Side-chain replacements in a nanobody against a Bradyrhizobium DUF1330 protein

The target is a DUF1330 domain-containing protein from Bradyrhizobium.

Target sequence: MAAALAAGIGIGSFGVHALHAQSEHPVYMIEDNTVIDPAGFAKEFAPLARESLETYGGQYLGGGSGVSIDGDPPKGRVVLVRWESVRQMMKWRHSPEYNAARTVGERYGRFRIFAVDGVPQ

Starting nanobody, numbered sequentially along the chain: QVQLQESGGGLVQAGGSLRLSCAASGRTFDILLIGWFRQAPGTEREFVAAILWEKGTTYYADSVKGRFTISIDKAKNTVYLQMNSLKPEDTAVYYCAAFVRRGSTRVKLYWGQGTQVTVSS

The two are predicted to dock like this:
């Protein structure tokens, strides 16, 4: 959880760690959001959120309700975003653009967002 | 295109009040969300307050709730930020910003040039 972010930003641990922390590799951000008001979420939040992502280099890959294959999918609205690095993703997460979007969105839903490492492309 | 011009900044003592104005011009019918951001020296820009252009729904950062009020005069294409009970922590350059619709699902963000607010103890 916090360890991957610290490794991506920290510089003082180990020499190998410092080189790895400066290396960029992609991450895949997953949103599993609970939508309380679908119309407000789509009309008022989603465009703001998408602009914030694109401003900071996030690549929207897909979204919607999950398709059942085995077991139940997450109940919320799933969104998948690729980032060039943890550093760029966190710059977006703390951005004023996203904070404005998020404040609007919190009236229409609840947010659960996490990321996993991608393989280098 | 939207152009934004802030005014009303200045020096005020703690506990005092100030009203900022943001005049919008250009394609103002396309504005989805308009509001205020601020940046103090040595910090990241932060979201303060916003209002939906059509509906008038307001949103506030936690740090200003109960003290600041955003409002809109659509006939004058002007957004106001009434700032009451000002604290030294409110000292910053205040920027007007607008998320303007581009097509049915996208927005573009436009910024004003900023107005300085200084709150002395």
């Amino acid at each position: 959880m916090a360890a991957a972010l610290a490794a991506g930003i920290g510089i003082g641990s180990f020499g190998v760690h410092a080189l790895h922390a400066q290396s960029e590799h992609p991450v895949y951000m997953i949103e599993d959001n609970t939508v309380i008001d679908p119309a407000g979420f789509a009309k008022e939040f989603a465009p703001l959120a998408r602009e914030s992502l694109e401003t900071y280099g996030g690549q929207y890959l897909g979204g919607g309700s999950g398709v059942s294959i085995d077991g139940d999918p997450p109940k919320g609205r799933v969104v998948l975003v690729r980032w060039e690095s943890v550093r760029q993703m966190m710059k977006w997460r703390h951005s004023p653009e996203y904070n404005a979007a998020r404040t609007v969105g919190e009236r229409y839903g609840r947010f659960r967002i996490f990321a996993v490492d991608g393989v280098p492309q | 295109q939207v152009q934004l011009q802030e005014s009303g900044g200045g020096l005020v003592q703690a506990g005092g009040s100030l009203r900022l104005s943001c005049a919008a011009s250009g394609r103002t019918f396309d504005i989805l969300l308009i509001g205020w951001f601020r940046q103090a020296p040595g910090t990241e820009r932060e979201f303060v307050a916003a209002i939906l252009w059509e509906k008038g729904t307001t949103y506030y950062a936690d740090s200003v709730k109960g003290r600041f009020t955003i409002s809109i005069d659509k006939a004058k294409n002007t957004v106001y930020l009434q700032m009451n009970s000002l604290k030294p922590e409110d000292t910053a350059v205040y920027y007007c910003a607008a998320f303007v619709r581009r097509g049915s699902t996208r927005v573009k963000l436009y910024w004003g040039q900023g107005t300085q607010v200084t709150v002395s103890s």

All structures and effects on binding here are a model's predictions, and none has been measured.

Introduce R106E into the binder's CDR3 and what you get is a large predicted decline in binding. R106 lies against the target's R50, despite their like charges, and forms a salt bridge with the target's E54. Glutamate keeps no lasting contact, and the binder's L32 and V107 also lose the target's L48. An acid might seem a good partner for R50, but it is shorter than arginine and would repel E54, which may explain the loss. We keep R106.

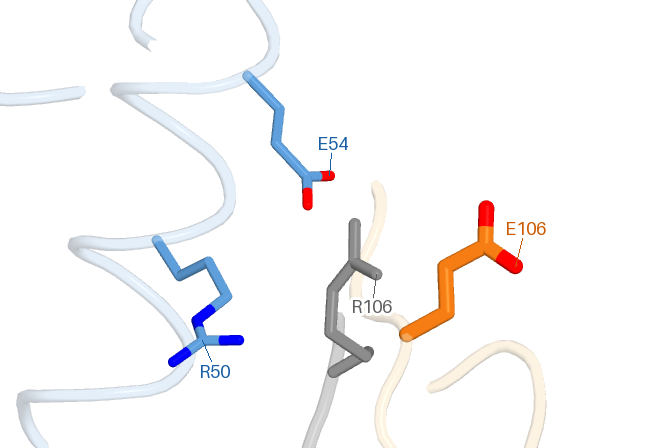
R106E near the target's R50 and E54, with the old side chain in gray, the new one in orange and target residues in blue. Dashes in these pictures mark polar contacts in a single prediction; some don't hold up in repeat predictions, and the text doesn't count them.

For the T58P variant, in CDR2, we'd expect binding to be stronger than the parent sequence's. Threonine and proline both make a backbone hydrogen bond to the target's R107. Elsewhere, the binder's Y59 loses its hydrogen bond to the target's Y108, and the binder's F99 leaves the target's A100, so the contacts do not explain the gain. Proline restricts the backbone and may hold this segment in a shape suited to binding. T58P becomes part of the parent sequence.

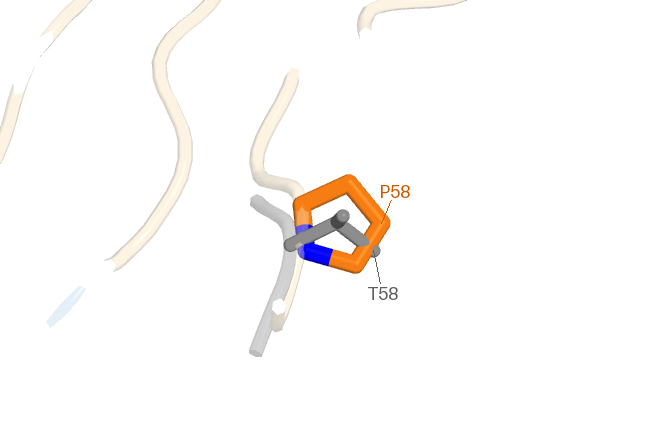
T58P, with no target residue close enough to be drawn.

The likely effect of L32N, in CDR1, is that binding gets neither stronger nor weaker. Leucine rests against the target's E44 and L48, whereas asparagine only grazes K43 and E44. New contacts may compensate: the binder's F99 and L109 reach the target's E51, and the Y59 hydrogen bond returns. The parent sequence keeps L32.

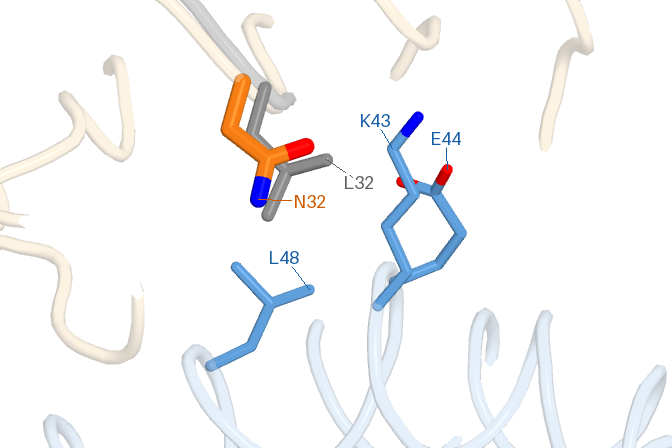
L32N with the target's K43, E44 and L48.

The F99L variant, in CDR3, looks like a large step backward in predicted binding. Phenylalanine sits against the target's L48. Leucine keeps that contact and adds E97, but the binder shifts, parting its L32 from the target's E44 and its F47 from the target's N99. The broad aromatic ring may help seat the nanobody in a way that a smaller hydrophobic group cannot. F99 stays.

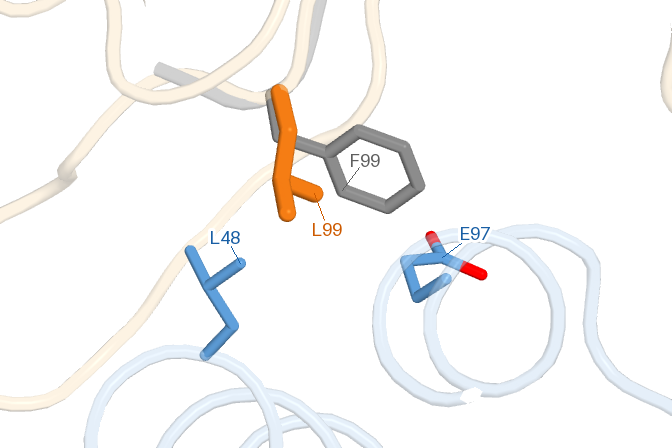
F99L with the target's L48 and E97, the old binder laid onto the new pose.

Given R101D, also in CDR3, the model would expect binding that is greatly diminished. R101 donates a hydrogen bond to the backbone of the target's K43. With aspartate, the model cannot place the binder with confidence, so there are no new contacts to interpret. A short, negatively charged side chain cannot donate that bond, which may be part of the cause. We retain R101.

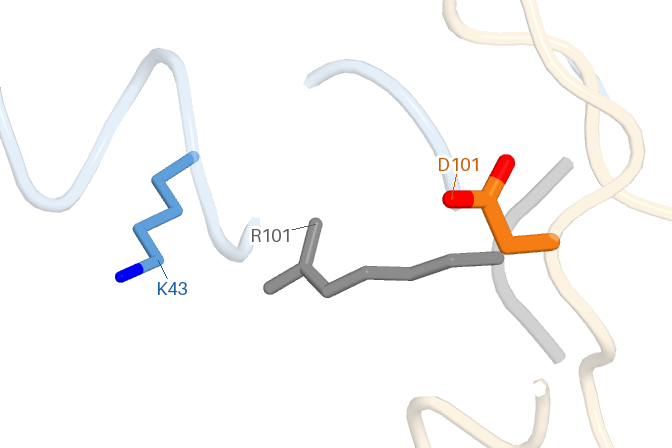
R101D beside the target's K43.

With Y59W, in CDR2, the binder is predicted to hold the target much less firmly. Tyrosine lies across the target's T103, V104 and R107, and tryptophan covers these and Y108 too. However, the binder's L32 loses the target's E44 and L48, and the binder's K55 no longer rests against E44. The larger ring may gain its local contact at the expense of the fit elsewhere. Y59 stays.

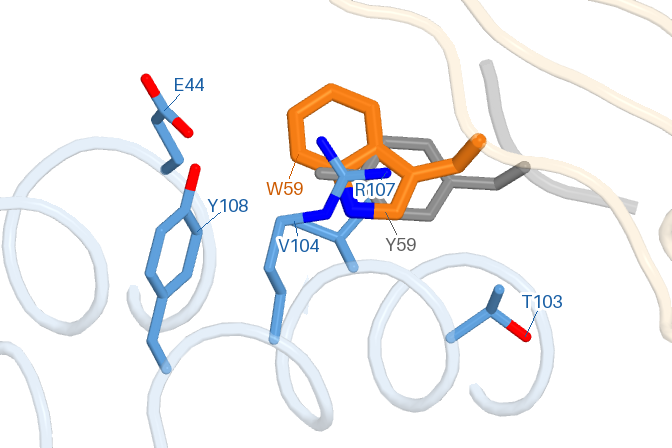
Y59W with the target's E44, T103, V104, R107 and Y108.

Introduce R101N and the predicted result is a steep decline in binding. Arginine's bond to the target's K43 backbone disappears, and asparagine finds no consistent partner. The binder's L32 and K55 also stop packing against the target's E44. Asparagine is neutral and can donate hydrogen bonds, so the trouble with aspartate probably goes beyond its negative charge. Arginine's reach, its positive charge or both seem to matter, and we keep it.

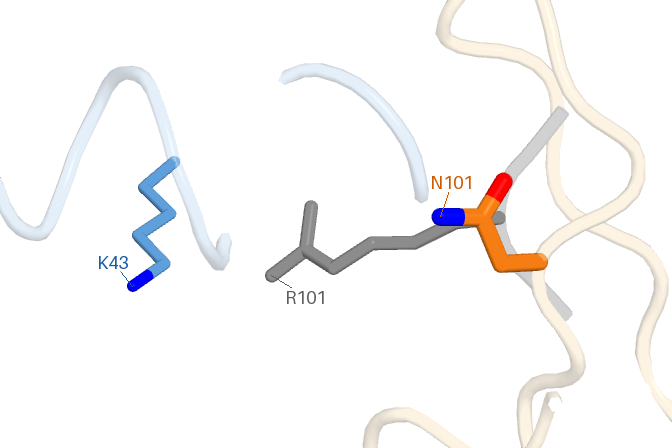
R101N beside the target's K43.

For the L33I variant, in CDR1, we'd expect binding to be far weaker than the parent sequence's. L33 touches both L48 and V104 of the target, a hydrophobic pair well suited to leucine. With isoleucine, the model settles on no reliable arrangement of the complex. The two side chains are isomers, but isoleucine branches next to the backbone, which suggests that shape matters here. L33 remains.

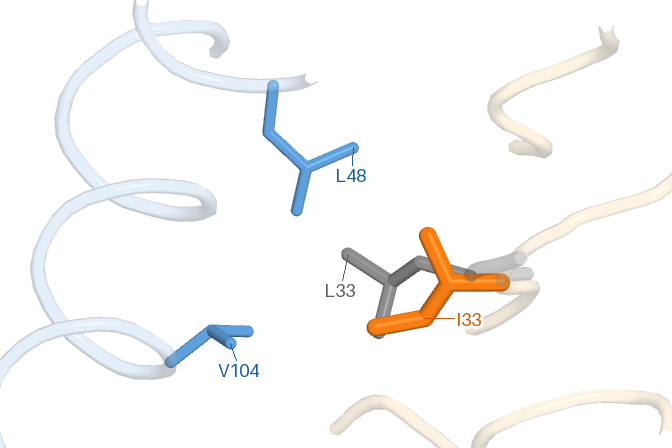
L33I with the target's L48 and V104.

The likely effect of L33V is that binding gets much weaker. Valine fails to maintain leucine's contacts with the target's L48 and V104, and the binder's L32 and K55 lose their packing on the target's E44. Valine branches early, as isoleucine does, and is probably too short to span the hydrophobic pair. Again we keep L33.

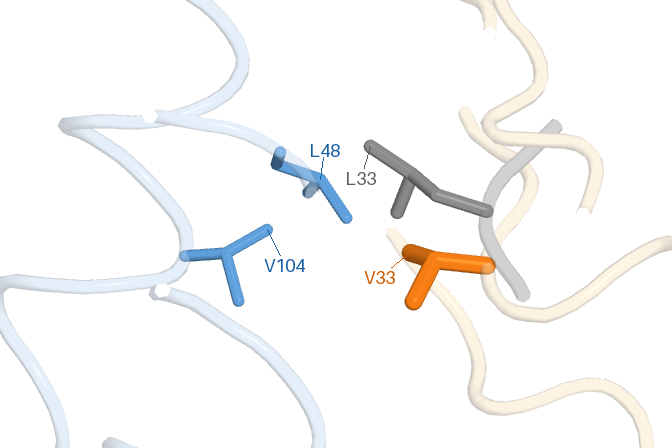
L33V with the target's L48 and V104.

The L32R variant looks, in the prediction, like a major step backward. Arginine trades leucine's packing on the target's E44 and L48 for a hydrogen bond to the K43 backbone. Meanwhile the binder's K55 loses both its packing and its salt bridge with E44. Asparagine at this position gives up the leucine contacts with little predicted cost, so the broken salt bridge, perhaps disturbed by an extra positive charge nearby, is the more plausible cause. L32 stays.

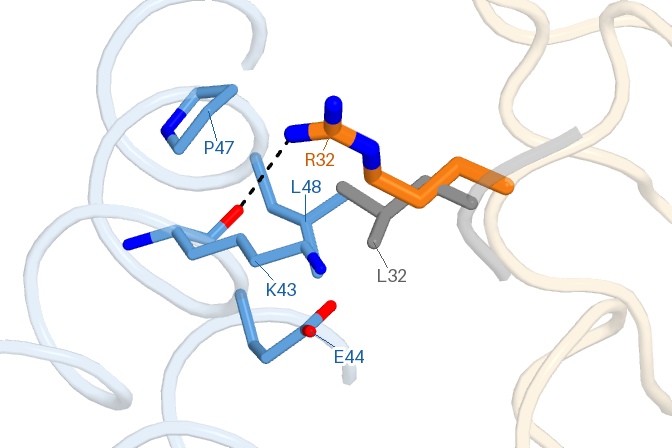
L32R with the target's K43, E44, P47 and L48.

Given R106L, the model would expect sharply diminished binding. Leucine removes the close approach of like charges between R106 and the target's R50, but it also loses the packing there and makes no stable contact of its own. The binder's V107 leaves the target's L48, as it does with R106E. Since neither an acid nor a hydrophobic group substitutes, this charged patch seems to favor arginine's length and polar tip. We keep R106.

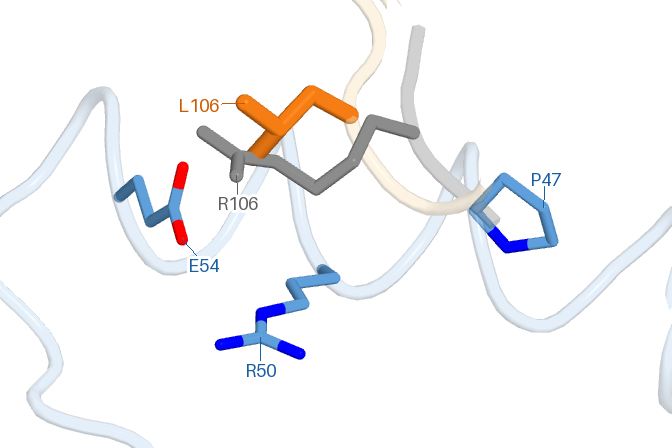
R106L with the target's P47, R50 and E54.

With V107I, in CDR3, the binder is expected to grip the target far less firmly. Valine fits against the target's P47, L48 and E51. Isoleucine keeps these and adds a backbone hydrogen bond to E51, but the binder moves. It gains contacts with the target's P96, E97 and A100, while its L33 comes off L48 and its L32 and K55 lose their packing on E44. The extra carbon may overfill a snug site. The binder keeps V107.

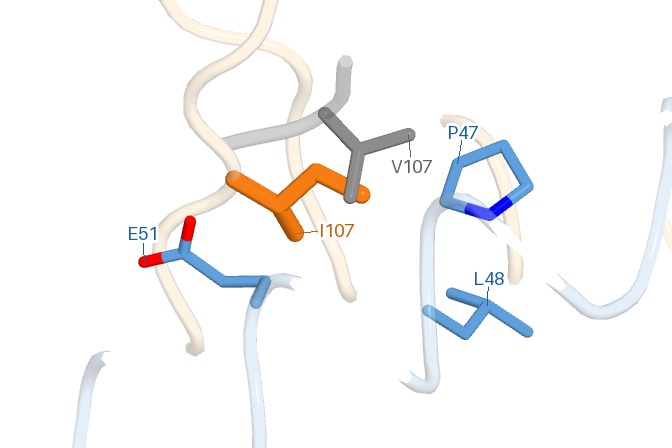
V107I with the target's P47, L48 and E51.

Introduce T57V in CDR2 and the model predicts no real shift in binding. Threonine and valine both lean on the target's R107, and no other contact changes. Valine has nearly the same shape, with a methyl in place of the hydroxyl, so the hydroxyl probably contributes little. The parent sequence is unchanged.

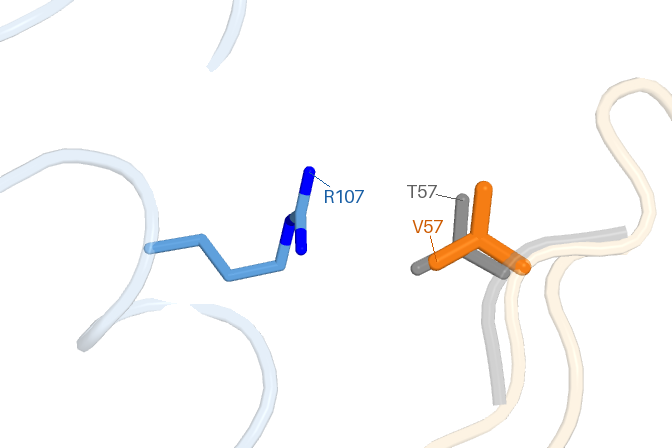
T57V beside the target's R107.

For the E54A variant, in the binder's CDR2, we'd expect binding to be on par with the parent sequence's. The glutamate only brushes the target's K43, and alanine makes no regular contact. Opposite charges that meet loosely in water often contribute little, which seems to be the case here. The replacement is not carried forward.

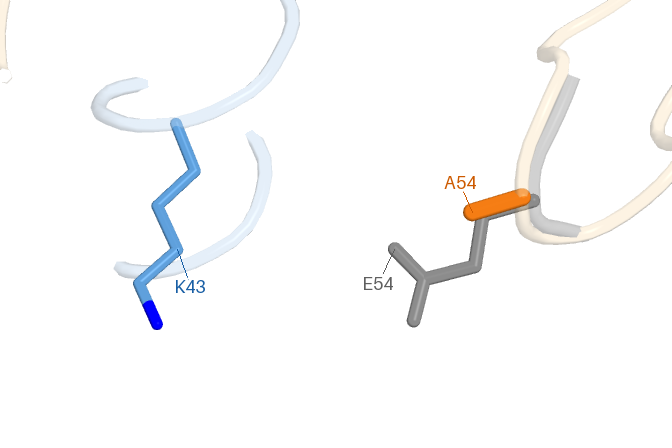
The binder's E54A near the target's K43.

The likely effect of L33M is that binding gets weaker. Methionine touches the target's L48 and V104 just as leucine does, so the contacts alone do not account for the drop. It has the reach and lacks the early branch, which may be why it costs less than isoleucine or valine, but its flexible chain may fill the space less well than leucine. L33 stays.

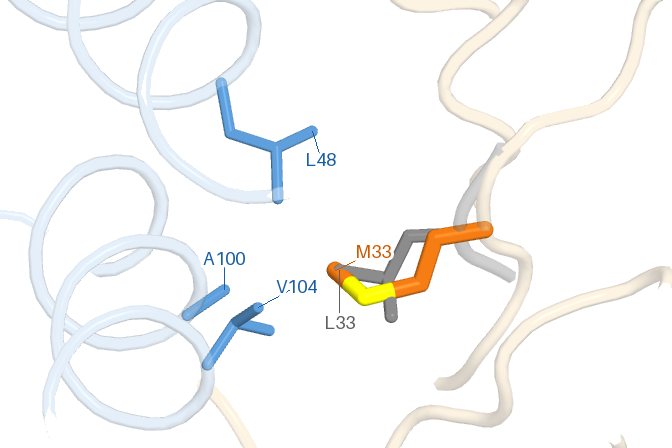
L33M with the target's L48, A100 and V104.

The R101E variant looks like a large setback for predicted binding. Glutamate exchanges arginine's hydrogen bond to the target's K43 backbone for a salt bridge with the K43 side chain, and the binder's L32 loses the target's E44. The new charge pair evidently does not compensate. Together with aspartate and asparagine, this suggests that the position needs a long, positive hydrogen-bond donor. R101 remains.

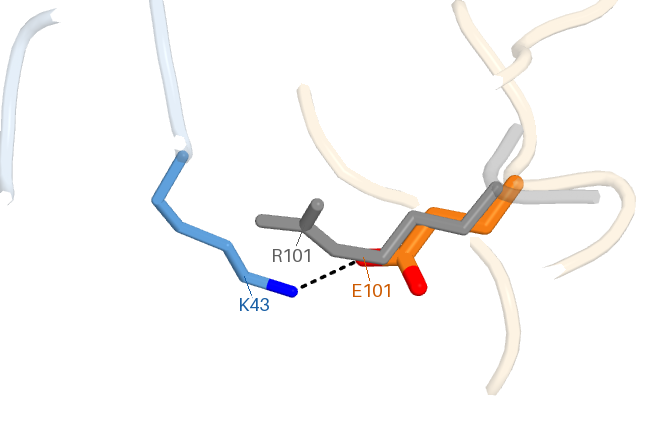
R101E beside the target's K43.

Given T57W, the model would expect improved binding. Threonine touches only the target's R107, while tryptophan lies against both R107 and Y108, with no contact lost elsewhere. A broad aromatic ring suits arginine and tyrosine neighbors. Since valine makes no predicted difference here, the gain probably comes from the ring's larger surface. T57W is carried forward.

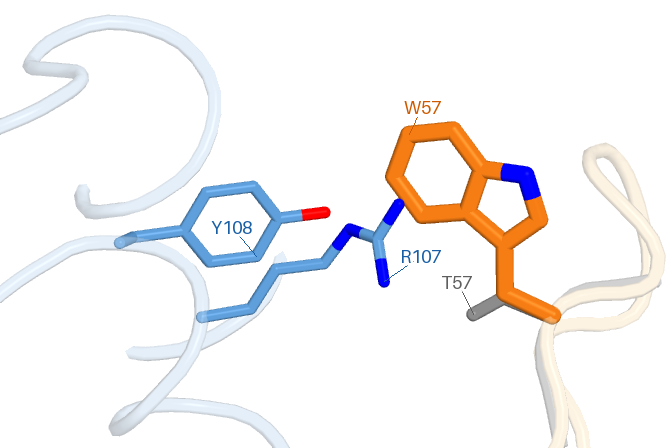
T57W with the target's R107 and Y108.

The best design overall combines T58P and T57W. Its interface is modelled with confidence, and it is predicted to bind much more strongly than the starting nanobody.

Final sequence: QVQLQESGGGLVQAGGSLRLSCAASGRTFDILLIGWFRQAPGTEREFVAAILWEKGWPYYADSVKGRFTISIDKAKNTVYLQMNSLKPEDTAVYYCAAFVRRGSTRVKLYWGQGTQVTVSS

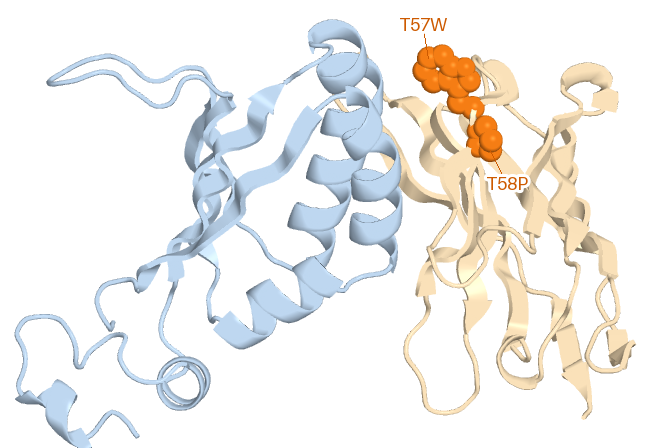
The final complex, with the target in pale blue, the binder in pale orange and the side chains that differ from the start as orange spheres.

On this helical face of the target, the predictions favor closely fitted hydrophobic side chains around L48 and V104: leucine at binder position 33, phenylalanine at 99, valine at 107 and tyrosine at 59. The framework's F37 and F47 cover the target's surface around P96 and A100, though neither is varied here. Around this core, the predictions favor arginine at 101 for the target's K43 backbone and at 106 for its R50 and E54 patch, with the salt bridge from the binder's K55 to the target's E44 left intact. The predicted gains lie in CDR2, with tryptophan at 57 against the target's R107 and Y108, and proline at 58.

The binder tolerates alanine at 54 and asparagine at 32. The predictions argue against arginine at 32, acidic or shorter side chains at 101 and 106, and even conservative changes of size or branching at 33, 59, 99 and 107. A new local contact is not enough for this target if the rest of the binder has to give up its fit.